# Editing a minibinder against the Campylobacter ureolyticus gag protein

This site poses a problem of mixed chemistry: its helices set greasy side chains among lysines, beside a loop with exposed backbone groups. A binder must cover the nonpolar surface without stranding the polar groups.

The target is the Campylobacter ureolyticus gag protein, possibly a single domain of it: MAKIHKNIYSKKVRYDLFISIDTASKFDQLCEAHELSQAKMIEIILKSFYKLDPKLKEYQNKIKELRAKSSLFYEVKSDDS

The starting binder, our first baseline, is: SREELIREAEREVREVSGGELSVEELAEIARRYEGDRQKMLEFALELAINQSPGLSSPEELAERVRDIGAVMMFVAMLAEELEAQEAAQ

Every structure and binding effect here, however plausible, is computed rather than measured. Residues belong to the binder unless marked as the target's.

## Arg5, Asn8, Leu50, Trp67

Problem: What happens with arginine in place of Leu5, asparagine in place of Glu8, leucine in place of Asn50 and tryptophan in place of Asp67?

Solution: A large loss is predicted, with no reliable pose. Removing Glu8's salt bridge to target Lys62 and Asn50's hydrogen bond to target Lys26 may contribute.

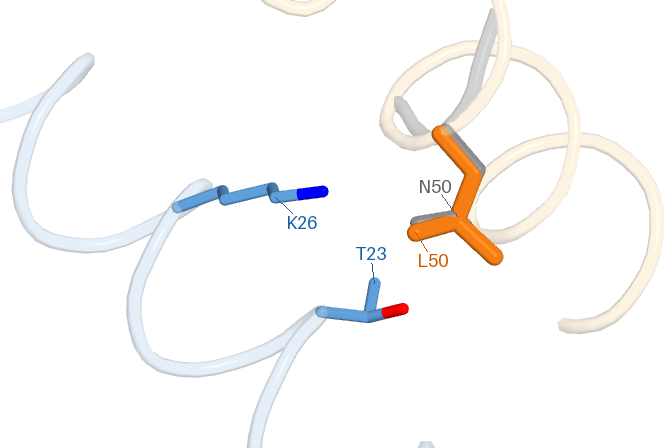
Leucine in place of Asn50, overlaid on the earlier pose near target Thr23 and Lys26, with old side chains gray, new orange and target residues blue. Dashes in these pictures mark polar contacts in a single prediction; some don't hold up in repeat predictions, and the text doesn't count them.

## Phe45, Ile46, Asp56, Thr81

Problem: How about phenylalanine in place of Leu45, isoleucine in place of Glu46, aspartate in place of Ser56 and threonine in place of Glu81?

Solution: These are expected to hurt. Phe45 adds packing, but Ile46 cannot reproduce glutamate's hydrogen bonds to target Ser20 and Thr23. Thr81 hydrogen-bonds to target Arg67 while losing target Ile63.

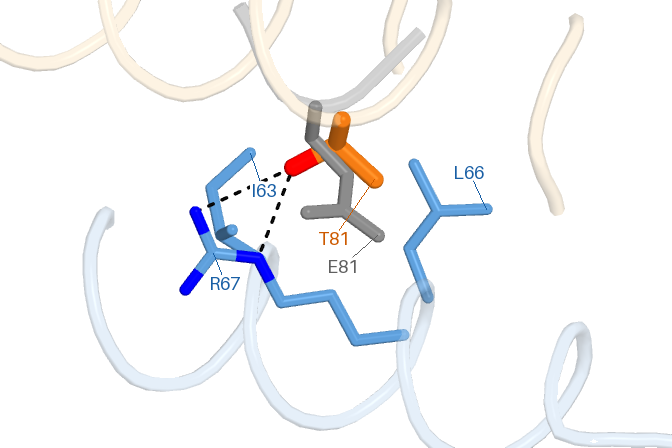
Threonine in place of Glu81, with target Ile63, Leu66 and Arg67.

## Leu2, Gly38, Gly70

Problem: What follows from leucine in place of Arg2 and glycine in place of both Gln38 and Ala70?

Solution: The variant brings a predicted loss. Position 38 trades a hydrogen bond to target Asp16 for one to target Tyr15, and the flexible glycines may loosen helices 3 and 4.

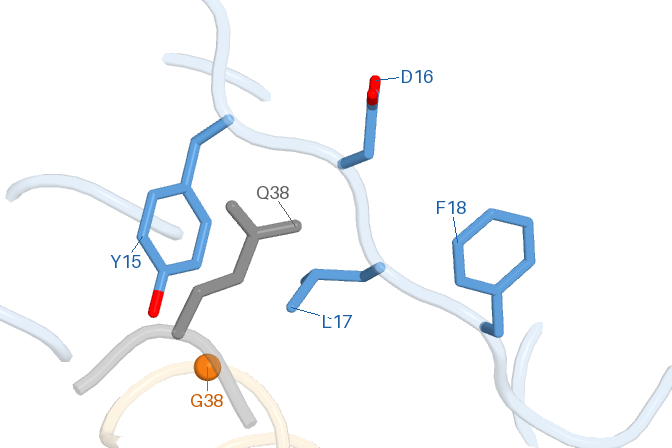
Glycine in place of Gln38, with target Tyr15 through Phe18.

## Gln2, Val66, Ala75

Problem: What about glutamine in place of Arg2, valine in place of Arg66 and alanine in place of Val75?

Solution: A predicted gain makes this the baseline. Val66, on helix 4, surrenders a salt bridge to target Asp53 but adds packing against target Lys51, Leu52 and Lys55, perhaps suiting those lysine neighbors better than positive arginine. Gln2 settles against target Leu66; Ala75 makes no lasting contact.

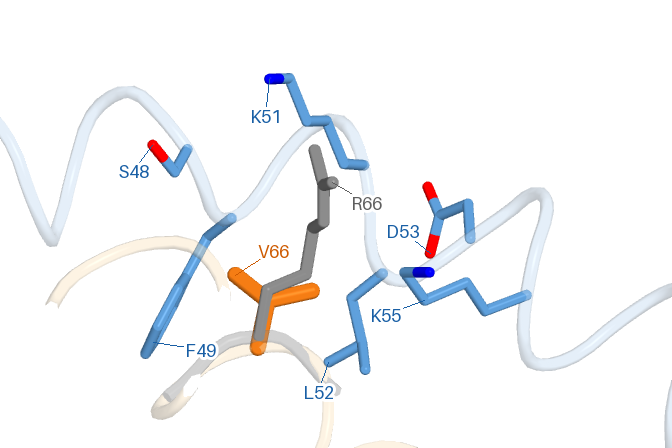
Valine in place of Arg66, with target Ser48, Phe49, Leu52 and Asp53.

## Phe41, Asp63, Glu73

Problem: How does phenylalanine in place of Leu41 fare, with aspartate in place of Glu63 and glutamate in place of Met73?

Solution: Predicted binding is essentially unchanged, so the baseline stays. Phe41 covers more nonpolar surface and Asp63 pairs with target Lys51, but Glu46 and Asn50 lose hydrogen bonds, possibly cancelling the benefit.

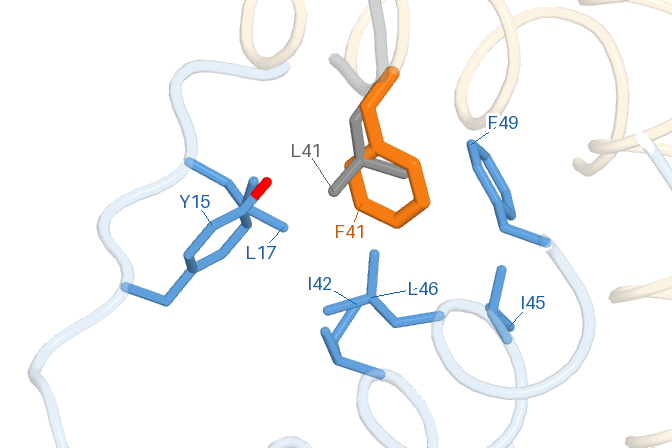
Phenylalanine in place of Leu41, with target Leu17, Ile42, Leu46 and Phe49.

## His56, Tyr70, Lys73, Phe85

Problem: What comes of histidine in place of Ser56, tyrosine in place of Ala70, lysine in place of Met73 and phenylalanine in place of Gln85?

Solution: They are expected to hurt badly, leaving no credible complex. Tyr70 may crowd target Lys55, where alanine fits, while Lys73 would bring charge toward target Leu56.

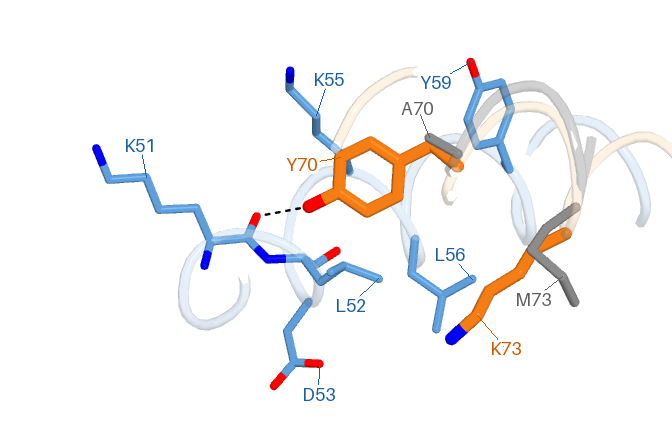
Tyrosine and lysine in place of Ala70 and Met73, with target Lys55 and Leu56.

## Ala7, Ile55, Asp63, Ile69

Problem: What about alanine in place of Arg7, isoleucine in place of both Leu55 and Gly69, and aspartate in place of Glu63?

Solution: The set is expected to help and becomes the baseline. Ile69 packs against target Phe49 and Leu52, nonpolar surface glycine leaves largely uncovered, and Asp63 again pairs with target Lys51. Ala7 and Ile55 make little or no contact. No edit can claim sole credit.

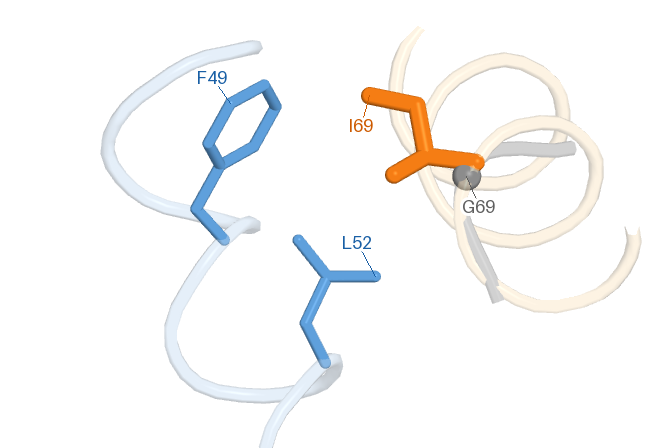
Isoleucine in place of Gly69, with target Phe49 and Leu52.

## Phe45, Met58, Arg78

Problem: What happens with phenylalanine in place of Leu45, methionine in place of Pro58 and arginine in place of Leu78?

Solution: The predicted loss is large, and placement becomes uncertain. Methionine may not fit compact Pro58's niche by target His34, Leu36 and Met41; arginine seems ill-matched to Leu78's partner, target Ile63.

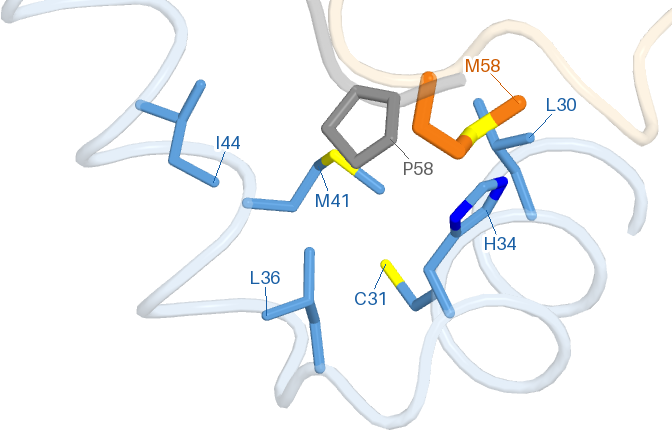
Methionine in place of Pro58, overlaid on the earlier pose near target His34, Leu36 and Met41.

## Ile1, Asp61, Glu66, Tyr73

Problem: How about isoleucine in place of Ser1, aspartate in place of Leu61, glutamate in place of Val66 and tyrosine in place of Met73?

Solution: Expect a large predicted loss. Although Glu66 gains a salt bridge to target Lys55, Asp61 largely abandons leucine's packing against target Phe27, Leu30, Met41 and Ile45, an oily pocket unsuited to charge.

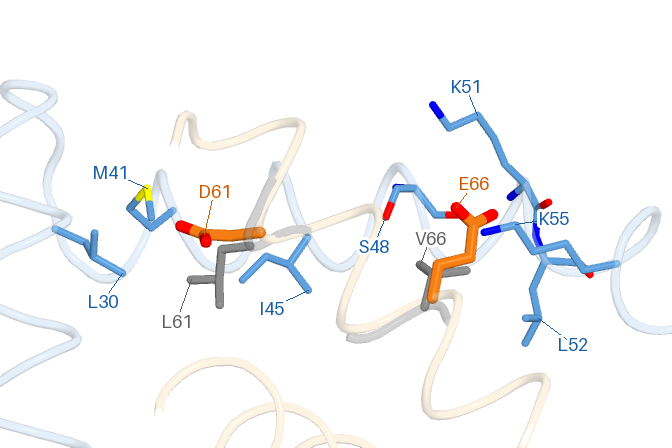
Glutamate and aspartate in place of Val66 and Leu61, with target Lys55, Leu30 and Met41.

## Lys49, Phe61, Lys81

Problem: What follows from lysine in place of both Ile49 and Glu81, with phenylalanine in place of Leu61?

Solution: A large predicted loss accompanies a different pose. Both Lys49 and Phe61 leave target Phe27, and reversing the charge at 81 removes a salt bridge to target Arg67.

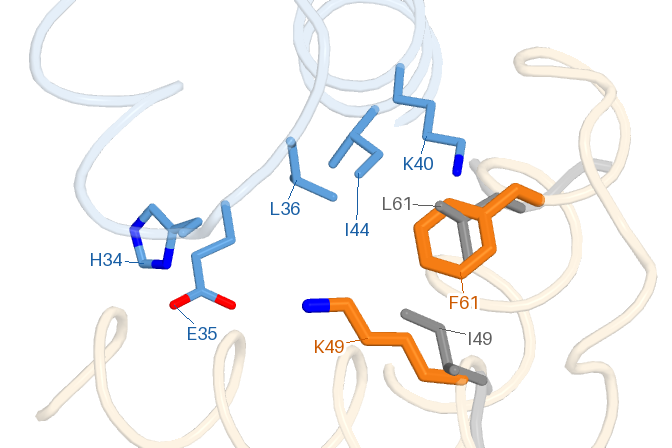
Phenylalanine and lysine in place of Leu61 and Ile49, near target His34, Leu36 and Lys40, with the old binder overlaid on the new pose.

## Asn38, Phe46, Ile61, Lys78

Problem: What about asparagine in place of Gln38, phenylalanine in place of Glu46, isoleucine in place of Leu61 and lysine in place of Leu78?

Solution: These are expected to hurt severely, and no dependable pose emerges. Phenylalanine, like isoleucine earlier, cannot supply Glu46's hydrogen bonds.

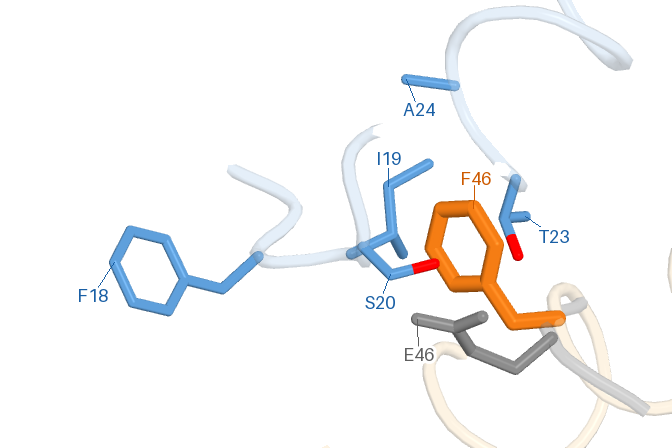
Phenylalanine in place of Glu46, overlaid on the earlier pose near target Ser20 and Thr23.

## Asp5, Ile73, Val74

Problem: How does aspartate in place of Leu5 fare, with isoleucine in place of Met73 and valine in place of Phe74?

Solution: The result is a large predicted loss. Ile73 and Val74 keep their partners, but Asp5 loses leucine's packing against target Lys62, Ile63 and Leu66. Gln2 and Glu8 also disengage, suggesting helix 1 needs a nonpolar anchor.

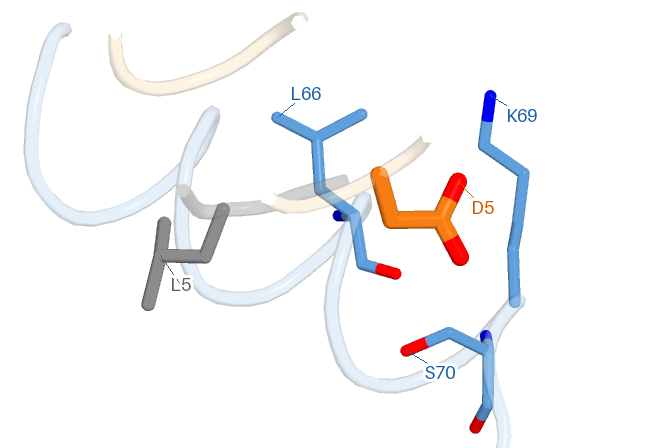
Aspartate in place of Leu5, near target Leu66, with the old binder overlaid on the new pose.

## Gln46, Trp61, Gln67

Problem: What comes of glutamine in place of both Glu46 and Asp67, with tryptophan in place of Leu61?

Solution: This is expected to hurt greatly. Trp61, probably too bulky, retains only target Leu30. Gln46 loses target Ser20, and Gln67 turns a salt bridge with target Lys55 into a hydrogen bond.

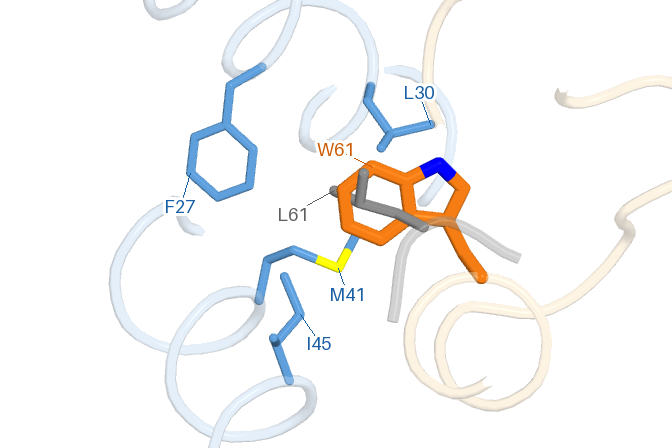
Tryptophan in place of Leu61, with target Phe27, Leu30, Met41 and Ile45.

## Leu42, Trp45, Thr77, Ile89

Problem: How about leucine in place of Glu42, tryptophan in place of Leu45, threonine in place of Met77 and isoleucine in place of Gln89?

Solution: The predicted loss is steep, with docking unresolved. Leucine lacks Glu42's hydrogen-bonding group for the backbone of target Phe18, and Trp45 may crowd target Phe27.

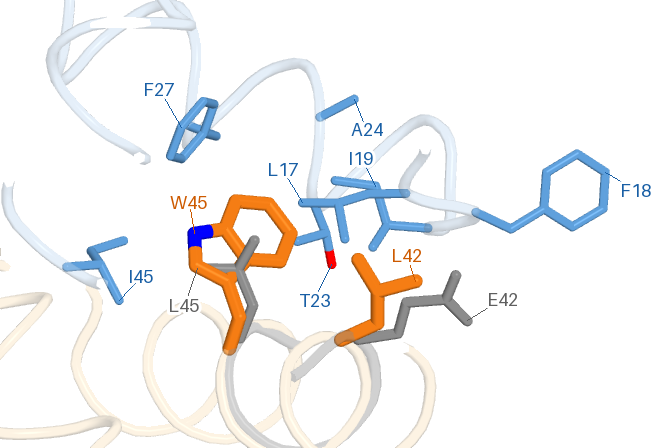
Tryptophan and leucine in place of Leu45 and Glu42, overlaid on the earlier pose near target Phe18 and Phe27.

## Pro61, Val62, Ala81

Problem: What happens with proline in place of Leu61, valine in place of Ala62 and alanine in place of Glu81?

Solution: A large loss is predicted, without a trustworthy pose. Proline may distort helix 4, while valine may overfill alanine's space against target Ile44 and Ile45.

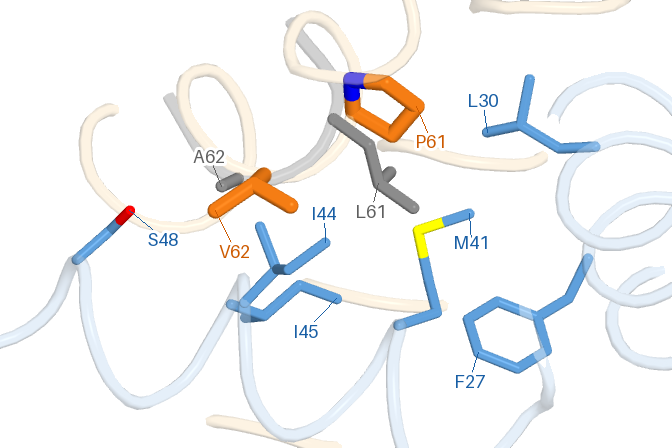
Valine and proline in place of Ala62 and Leu61, overlaid on the earlier pose near target Ile44 and Ile45.

## Asn61, Lys74, Leu89

Problem: What about asparagine in place of Leu61, lysine in place of Phe74 and leucine in place of Gln89?

Solution: They are expected to hurt badly, and the binder finds no convincing position. Polar Asn61 would face an oily pocket, and Lys74 removes the ring that meets target Tyr59.

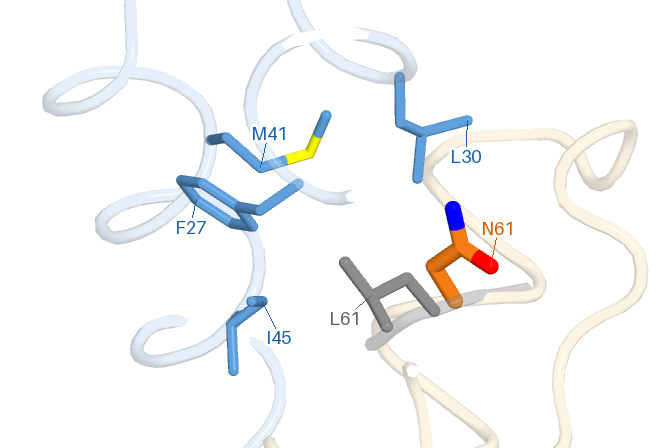
Asparagine in place of Leu61, overlaid on the earlier pose near target Phe27 and Ile45.

## Lys50, Gln65, Thr66

Problem: What follows from lysine in place of Asn50, glutamine in place of Val65 and threonine in place of Val66?

Solution: A heavy predicted loss leaves the pose undetermined. Both valines cover target Phe49, so polar replacements may be costly to bury.

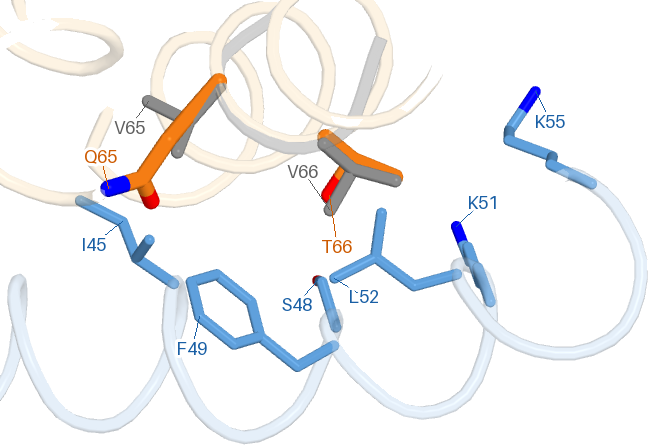
Threonine and glutamine in place of Val66 and Val65, overlaid on the earlier pose near target Phe49 and Leu52.

## Gln8, Tyr61, Ile70, Phe89

Problem: How about glutamine in place of Glu8, tyrosine in place of Leu61, isoleucine in place of Ala70 and phenylalanine in place of Gln89?

Solution: The variant shows a large predicted loss. Ile70 and Phe89 add packing, but neutral Gln8 forfeits the salt bridge to target Lys62, and Tyr61 loses target Met41.

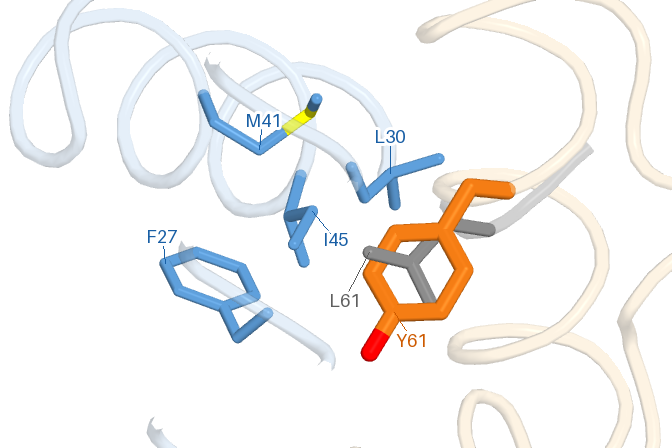
Tyrosine in place of Leu61, with target Phe27, Leu30, Met41 and Ile45.

## What this target wants

The best design carries Gln2, Ala7, Ile55, Asp63, Val66, Ile69 and Ala75, a large predicted gain over the start: SQEELIAEAEREVREVSGGELSVEELAEIARRYEGDRQKMLEFALELAINQSPGISSPEELADRVVDIIAVMMFAAMLAEELEAQEAAQ

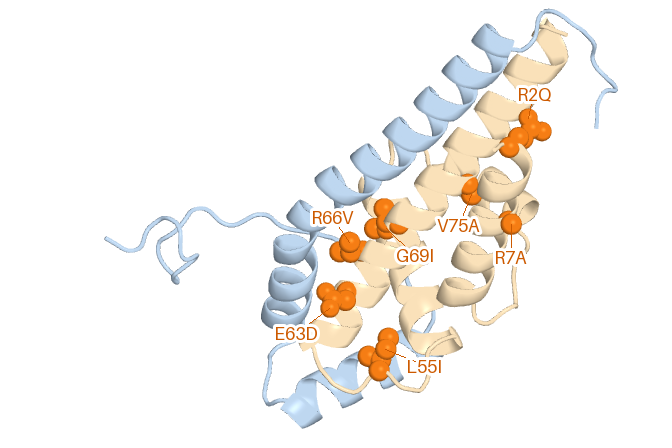
The final complex, target pale blue and binder pale orange, with changed side chains as orange spheres.

The predictions favor an aliphatic core: Leu45, Ile49 and Leu61 against target Phe27; Val65, Val66 and Ile69 against target Phe49; and Leu5 and Leu78 against target Ile63. Compact Pro58 and Ala62 sit beside target Ile44.

Around this core, they favor Glu42 and Glu46 hydrogen-bonding to the target loop, and acids at 8, 63, 67 and 81 facing target Lys62, Lys51, Lys55 and Arg67, respectively.

They disfavor polar groups in the core, aromatic bulk at 45 or 61, and nonpolar side chains at 42 or 46. Every variant replacing Leu61 suffers a large predicted loss, though edits always come in groups, so each position's role remains an inference.